Q: What is the target?

A: It is a transcriptional regulator from Bacteroidota, possibly just one domain of it.

Q: The target sequence is: MKAVFIIFNQAITNKVEKALELAQIKGFSKWNEMVGAGSNEGEPHLGTHVWPSLNSGIFTVLEDEKVKTLLNLIEQINNIAEAQGIHAFVWNIETMV

The starting binder, a nanobody, is: QVQLVESGGGLVQPGGSLRLSCAASGFTYPIIAMGWYRQAPGKQRELVARFVLYILRDYADSVKGRFTISGDNAKNTVYLQMNSLKPEDTAVYYCNAEAFTDDLSIGDDEYWGQGTQVTVSS

Modelled complex:
Amino acid sequence: MKAVFIIFNQAITNKVEKALELAQIKGFSKWNEMVGAGSNEGEPHLGTHVWPSLNSGIFTVLEDEKVKTLLNLIEQINNIAEAQGIHAFVWNIETMV
Amino acid sequence: QVQLVESGGGLVQPGGSLRLSCAASGFTYPIIAMGWYRQAPGKQRELVARFVLYILRDYADSVKGRFTISGDNAKNTVYLQMNSLKPEDTAVYYCNAEAFTDDLSIGDDEYWGQGTQVTVSS
């Protein structure tokens, strides 16, 4: 089992949720109105009058065979919505209840 | 302009087989999923089979073990092999394609064919 966390601009939520559907992911947790700033380039997403954009985050746990499909879909979104910034992080789950 | 062209429908006896084809053309963005939905008279349209990135296959429970989706990525084409057909499989089958575009509007990433009739009857 793998854990996947996806952080993205709220403006592309519909595309990220489509990617989850296509990857057959039924269970996830979502956070809205997240603030953040990139470490390299791009504008921060702080939800203020100066930096009005906000992020959302999605966390899901899925079988290893679905991870490749999900990451490829996220990469396709990133190729189109490059200026919006989308990141996915994957790690092994050693124990869960 | 985007086109999805279905073929291979027709009339077949129960227990028979058909193979549907759908060829996509005119896409300016990479296609991320292609598949088949069906709609019987008086019923809602339902997913039959979907092939995501030519990696992940998704089937409706009612067709598992009888239908197989396959594809030719080089030709933007998917096929639905339908075996052991039943009268309940009678429907219009619609090809569907999905591509992430630079438009953020809901529904602008989905494309549909005109449909092909499949009739399973004695």

Where does it sit?

A: With both chains numbered sequentially, not by an antibody scheme, it covers a mostly helical site around target residues 11–24 and 66–84. Hydrophobic L22, L73, I77 and I80 lie among charged K15, K18 and E21. Nothing here is measured in a lab: every structure and outcome comes from a computational prediction.

Q: In the binder's CDR3, E98 forms a salt bridge with target K18, and I106 rests against target N14. Does E98Q with I106T favour or disfavour binding?

A: It favours predicted binding, so this variant becomes the parent sequence. Q98 only grazes the target, and binder D109 and E110 lose their salt bridges, but D108 now pairs with K18. The binder's backbone gains hydrogen bonds to N14 at S105, and to K15 at T106 and G107. A better-seated loop may explain the gain, though neither mutation is tested alone.

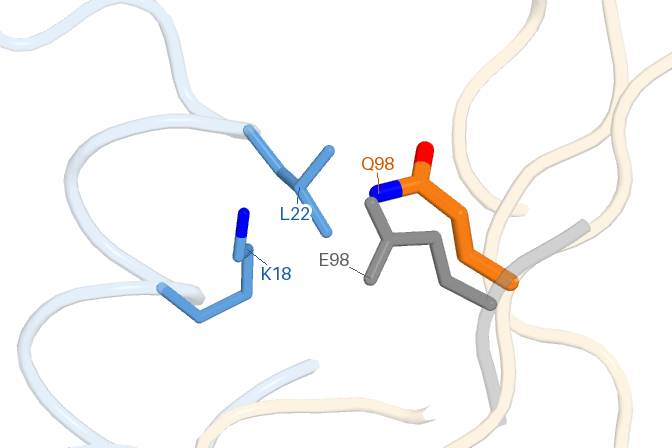
E98Q beside target K18 and L22, with the old side chain gray, the new one orange and target residues blue. Only one of the repeated predictions is pictured each time, with dashes for its possible hydrogen bonds; the text counts only contacts that most of the models share.

Q: Binder L104 touches target Q84, and the S105 backbone bonds to N14. Is the L104G, S105G variant going to bind worse?

A: Yes, it is predicted to. Both glycines merely skim the target, and the binder's D103 loses its backbone bond to K15. Adjacent glycines probably make CDR3 too flexible.

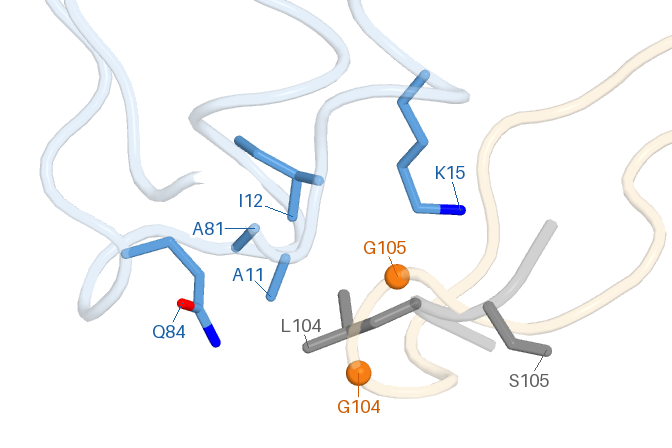
L104G and S105G with target A11, I12, K15, A81 and Q84.

Q: Binder R57 in CDR2 and D103 in CDR3 make backbone hydrogen bonds to target Q24 and K15, respectively. With R57M and D103E, is binding tighter or looser than the parent's?

A: Looser, in the prediction. E103 keeps its bond, but M57 hardly reaches Q24, and CDR2 loses contacts with target K68 and T69. The loss may come from CDR2 shifting.

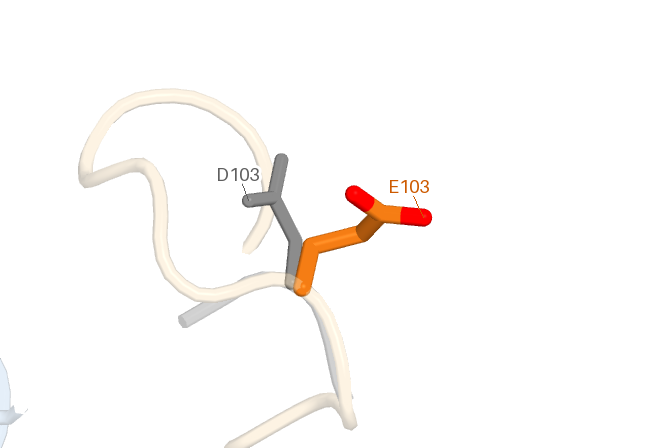
D103E, with no target residue close enough to draw.

Q: Binder L56 lies against target A23, Q24 and T69, while F100 nestles among K15, K18, L73, Q76 and I77. How do L56D and F100M affect binding?

A: They strongly disfavour it in the model, which finds no reliable arrangement for the complex. There are no new contacts to interpret, but putting a charge in place of a packed leucine and removing an aromatic ring could both be costly.

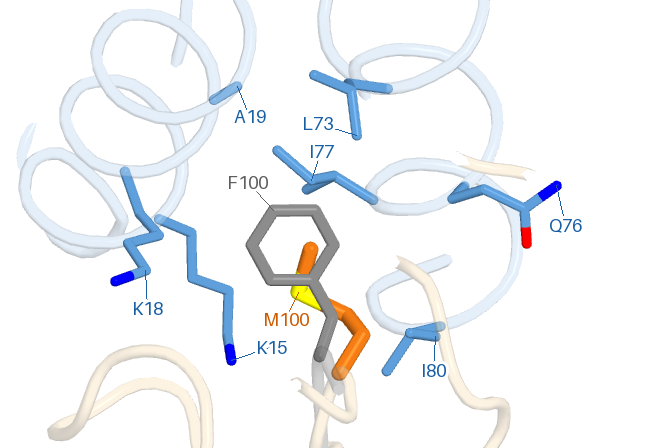
F100M with target K15, K18, L73, Q76, I77 and neighbours.

Q: Binder D58 contacts target Q24, and F100 sits between the two helices. Will D58G with F100Y bind worse?

A: Yes, worse is the prediction. G58 all but loses Q24. Y100 bonds to the K15 backbone and reaches I80, but leaves K18, while binder G107 loses its bond to K15. The added hydroxyl may displace the ring, though D58G could also be responsible.

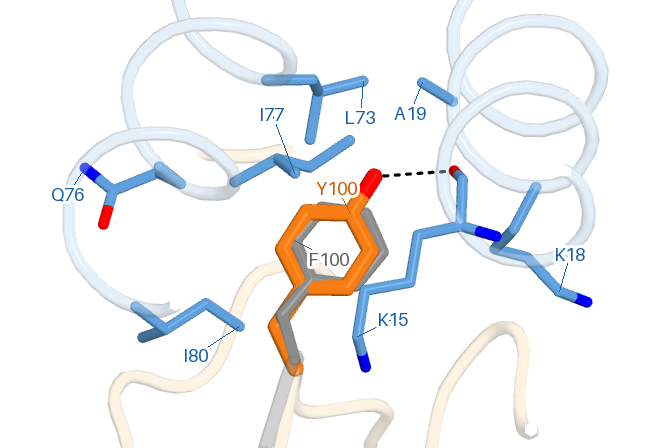
F100Y among target K15, K18, L73, Q76, I77 and I80.

Q: I32 in the binder's CDR1 touches target L22, L73 and Q76, and V52 in CDR2 touches L22, T69 and L73. Do I32V and V52I tighten or loosen binding?

A: They are predicted to loosen it. V32 no longer reaches L22, and I52 keeps L22 alone. This hydrophobic patch seems sensitive to shape, even when just one carbon is removed here and added there.

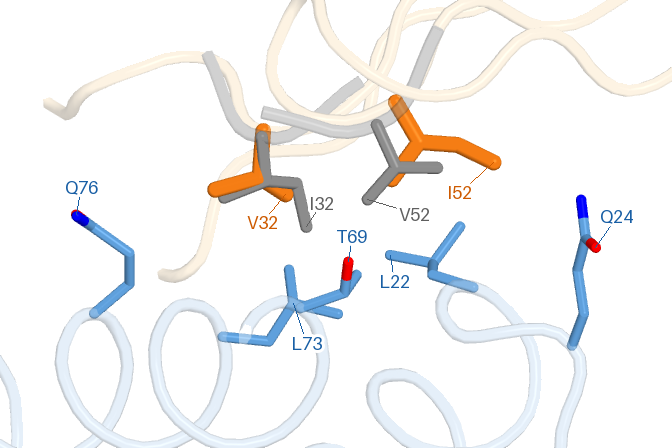
I32V and V52I with target L22, Q24, T69, L73 and Q76.

Q: Consider F100L and D103G, replacing the binder's ring between the helices and an aspartate whose backbone bonds to target K15. What is the effect?

A: Predicted binding falls sharply. G103 keeps the bond, but L100 holds only Q76 and I77, and the backbone bonds from binder residues 105–107 disappear. Leucine probably underfills the space, and glycine may loosen the loop further.

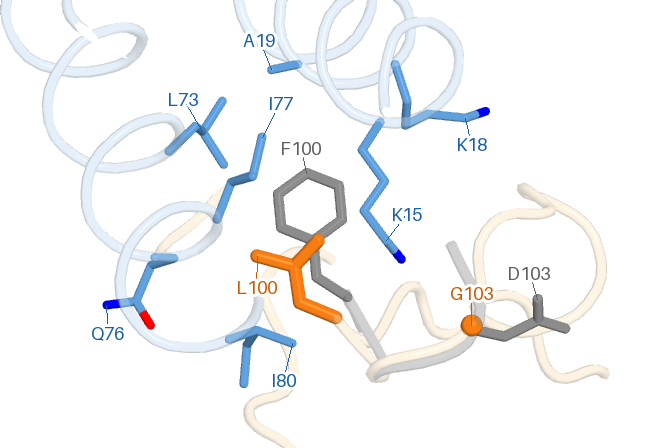
F100L and D103G with target K15, K18, L73, Q76, I77 and neighbours.

Q: Binder L56 covers target A23, Q24 and T69, and F100 spans from K18 to L73. Does L56H with F100M bind worse?

A: Yes, far worse by prediction. H56 trades the leucine's packing for a hydrogen bond to Q24. M100 reaches I80 but misses K18 and L73. Both positions seem to need their original packing, although their shares of the loss cannot be separated.

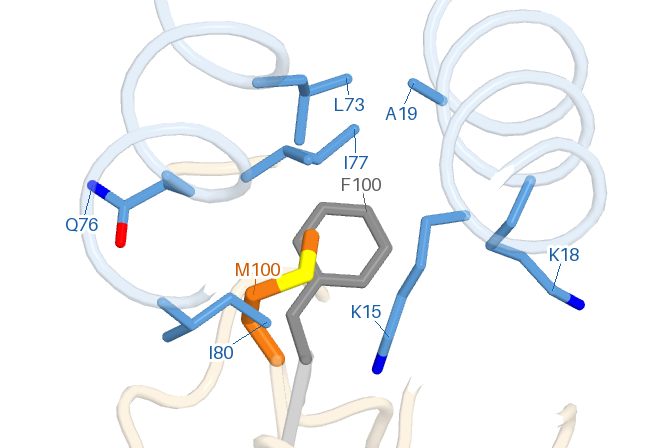
F100M alongside target K15, K18, L73, Q76, I77 and I80.

Q: Binder V52 sits against target L22, T69 and L73, and D108 forms a salt bridge with K18. Is the V52W, D108S variant tighter or looser?

A: It is expected to be much looser, and no dependable complex emerges. Tryptophan is plausibly too bulky for the valine's space, but the simultaneous removal of a salt bridge leaves the cause uncertain.

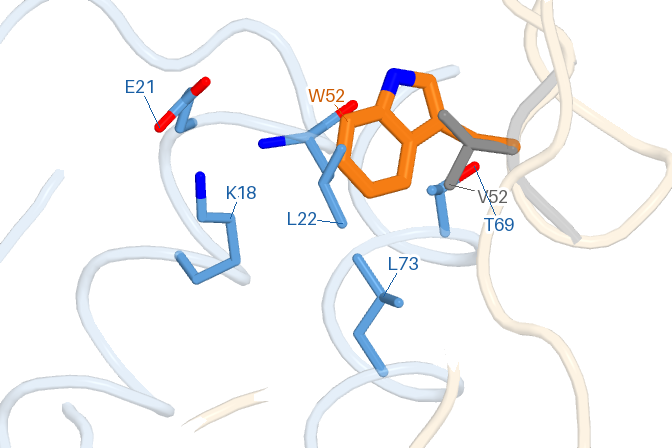
V52W laid onto the parent's pose, with target K18, E21, L22, T69 and L73.

Q: In CDR2, binder L53 leans on target N72 and L73, and L56 on A23, Q24 and T69. Do L53Y and L56A help or hinder?

A: They greatly hinder predicted binding. Neither new residue keeps a stable contact, and the binder also loses V52's contact with T69 and R57's bond to Q24. Alanine is probably too short, and tyrosine may fit poorly.

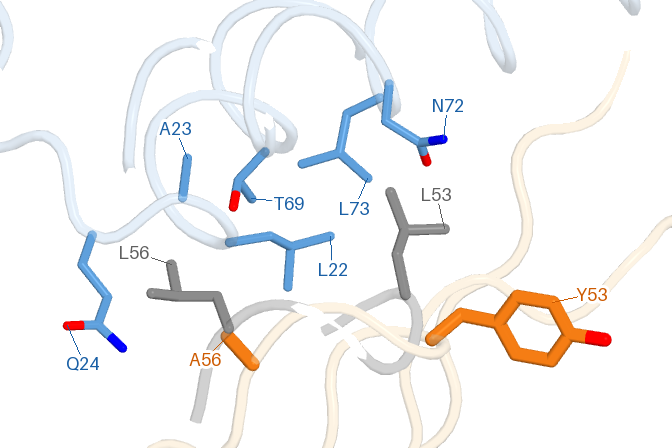
L53Y and L56A with target L22, A23, Q24, T69, N72 and L73.

Q: Binder L104 meets target Q84, and the T106 backbone bonds to K15. Will L104W with T106E bind worse?

A: Yes, according to the model. W104 spreads over I12, K15, I80 and A81, but E106 only brushes N14, and binder S105 loses its bond there. The extra hydrophobic contact may come at the expense of the loop's shape.

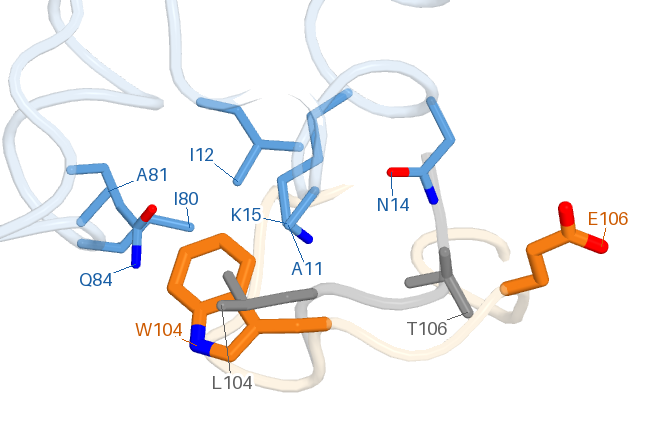
L104W and T106E with target I12, N14, K15, I80, A81 and neighbours.

Q: Binder F100 contacts both target helices, and the G107 backbone bonds to K15. Do F100Y and G107F give tighter or looser binding?

A: Looser binding is predicted. Y100 again bonds to the K15 backbone, but misses K18 and L73, and F107 scarcely meets N14. Binder T106 loses its bond and D108 its salt bridge, suggesting that the loop may need glycine's freedom to turn here.

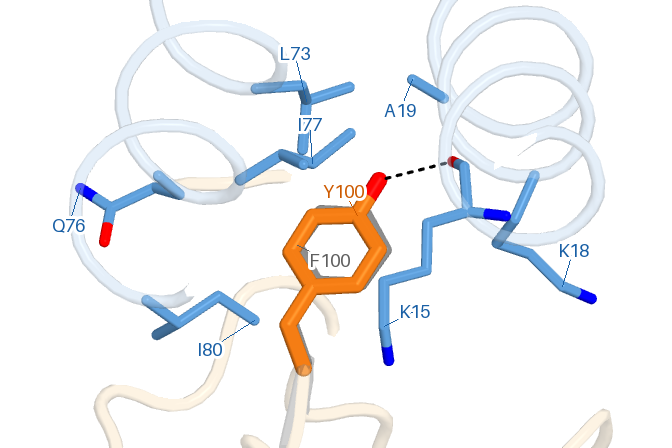
F100Y with target K15, K18, L73, Q76, I77 and neighbours.

Q: Binder D58 rests on target Q24, and D108 pairs with K18. Does D58Y with D108E favour binding?

A: It disfavours predicted binding. Y58 still touches only Q24, while E108 finds no lasting partner. Keeping the charge does not keep the salt bridge, perhaps because the longer side chain misplaces it.

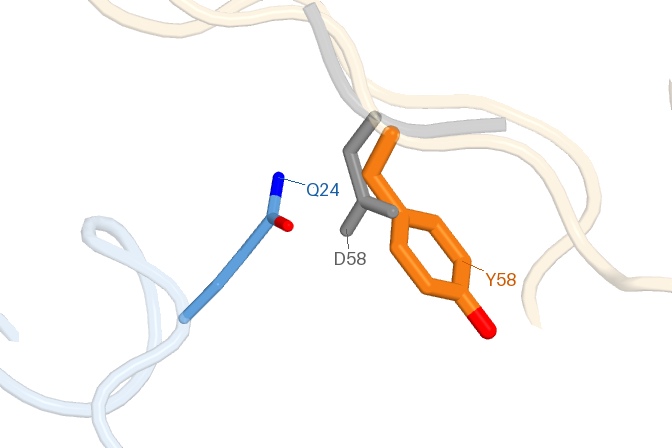
D58Y beside target Q24.

Q: Binder I32 touches target L22, L73 and Q76, and F100 touches K15, K18, L73, Q76 and I77. Is I32L with F100G going to bind worse?

A: Yes, the prediction is much worse. L32 keeps the same partners, but G100 does little more than graze I80, and binder residues 105–107 lose their backbone bonds. The missing ring is the likelier cause, since it appears to anchor CDR3.

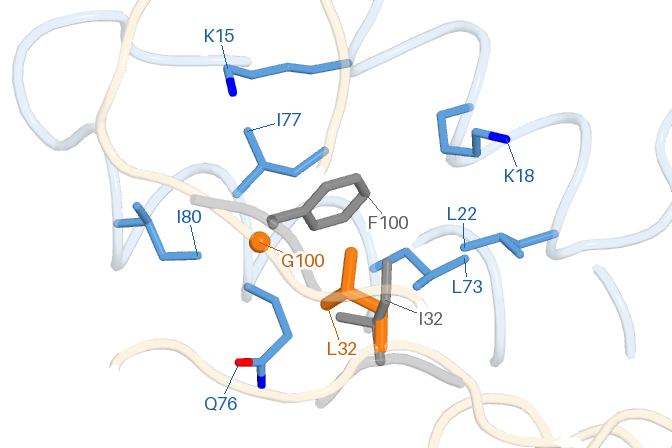
I32L and F100G with target K15, K18, L22, L73, Q76, I77 and I80.

Q: Binder Q98 lightly touches target K18 and L22, while D108 holds the salt bridge to K18. Are Q98E and D108S tighter or looser together?

A: Tighter in the prediction, and both pass into the parent sequence. The restored E98 takes over the salt bridge, and S108 still lies against K18. One well-placed acid beside a small neutral residue seems to suit this lysine. It also makes tryptophan the likelier culprit in the V52W, D108S variant.

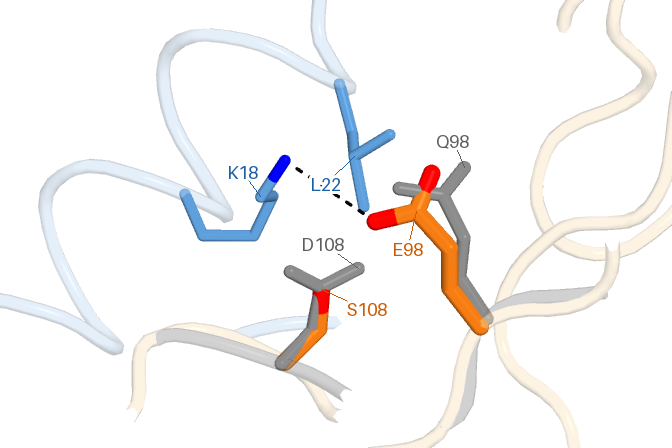
Q98E and D108S with target K18 and L22.

Q: Binder D58 touches target Q24, and S108 touches K18. What do D58S and S108D do for binding?

A: They are computed to weaken it. S58 gains a hydrogen bond to Q24, but binder R57 loses its own, and D108 makes no persistent contact. With E98 present, a second acid may be redundant or repelled, though D58S could contribute.

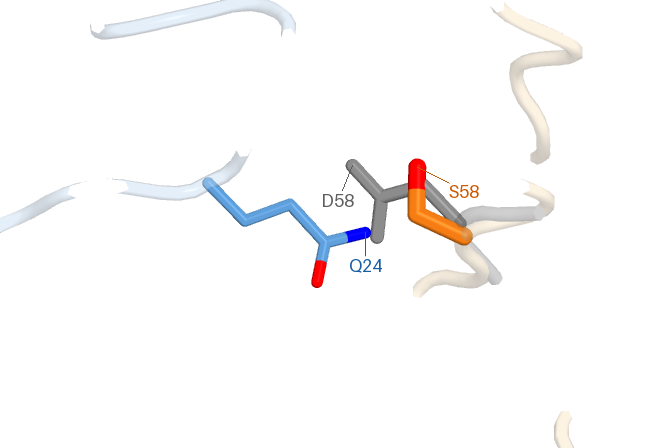
D58S beside target Q24.

Q: Binder I55 in CDR2 rests against target K68, and A99 in CDR3 has no consistent target contact. Will I55L with A99V bind worse?

A: No, it is predicted to bind better, and it becomes the parent sequence. L55 still touches K68, and V99 stays off the target, so the contacts do not explain the gain. Subtle packing or loop support is possible.

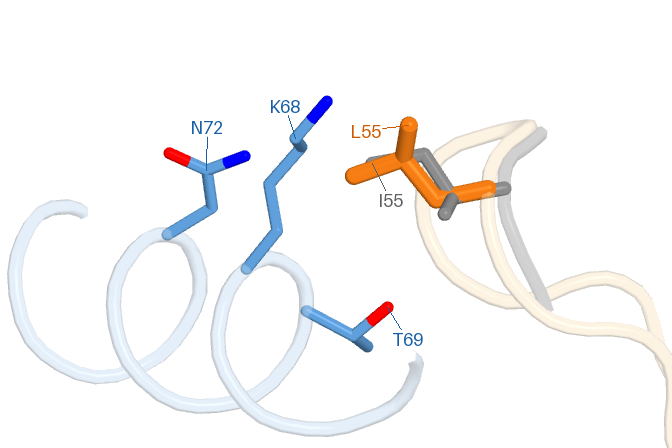
I55L with target K68, T69 and N72.

Q: Binder R50 forms a salt bridge with target E21 and lies on L22, and the R57 backbone bonds to Q24. Do R50S and R57E bind more tightly or more loosely?

A: More loosely, the model predicts. E57 keeps the backbone bond, but S50 loses both partners, and binder F100 slips off L73. Serine supplies neither arginine's reach nor its charge, which probably accounts for much of the loss.

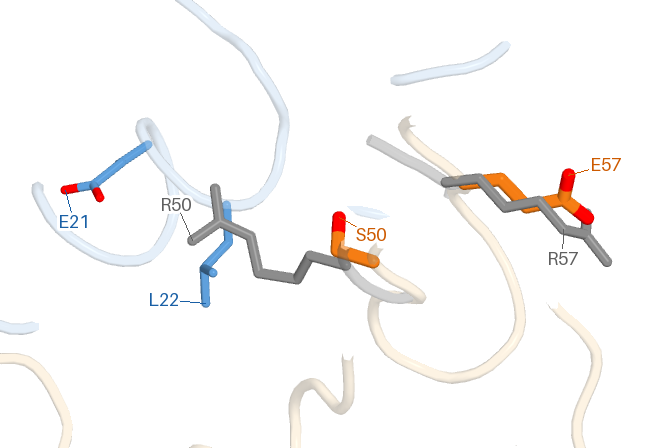
R50S and R57E with target E21 and L22.

Q: Which design is best overall?

A: The one carrying I55L, A99V, I106T and D108S, with E98 restored. Its predicted binding is far better than the starting binder's, and its interface is modelled with confidence.

Its sequence is: QVQLVESGGGLVQPGGSLRLSCAASGFTYPIIAMGWYRQAPGKQRELVARFVLYLLRDYADSVKGRFTISGDNAKNTVYLQMNSLKPEDTAVYYCNAEVFTDDLSTGSDEYWGQGTQVTVSS

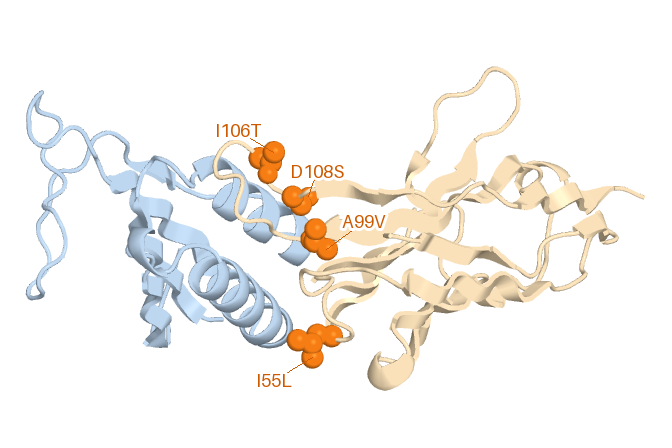
The whole final complex, with the target pale blue, the binder pale orange and side chains that differ from the start as orange spheres.

Q: What does this target want from a binder?

A: The predictions favour phenylalanine at binder position 100, between the target's helices, and closely fitting aliphatic residues at I32, V52, L53, L55 and L56, across target L22, L73 and their neighbours. They favour R50 opposite target E21, and E98 opposite K18 with a small neutral serine at 108. CDR2 should keep its backbone bond to Q24, and CDR3 its backbone bonds to N14 and K15.

Because mutations come in pairs, individual blame remains an inference. Still, the predictions argue against replacing F100, putting polar or tiny residues at 56, enlarging 52, adding glycines to CDR3, or crowding K18 with a second acid.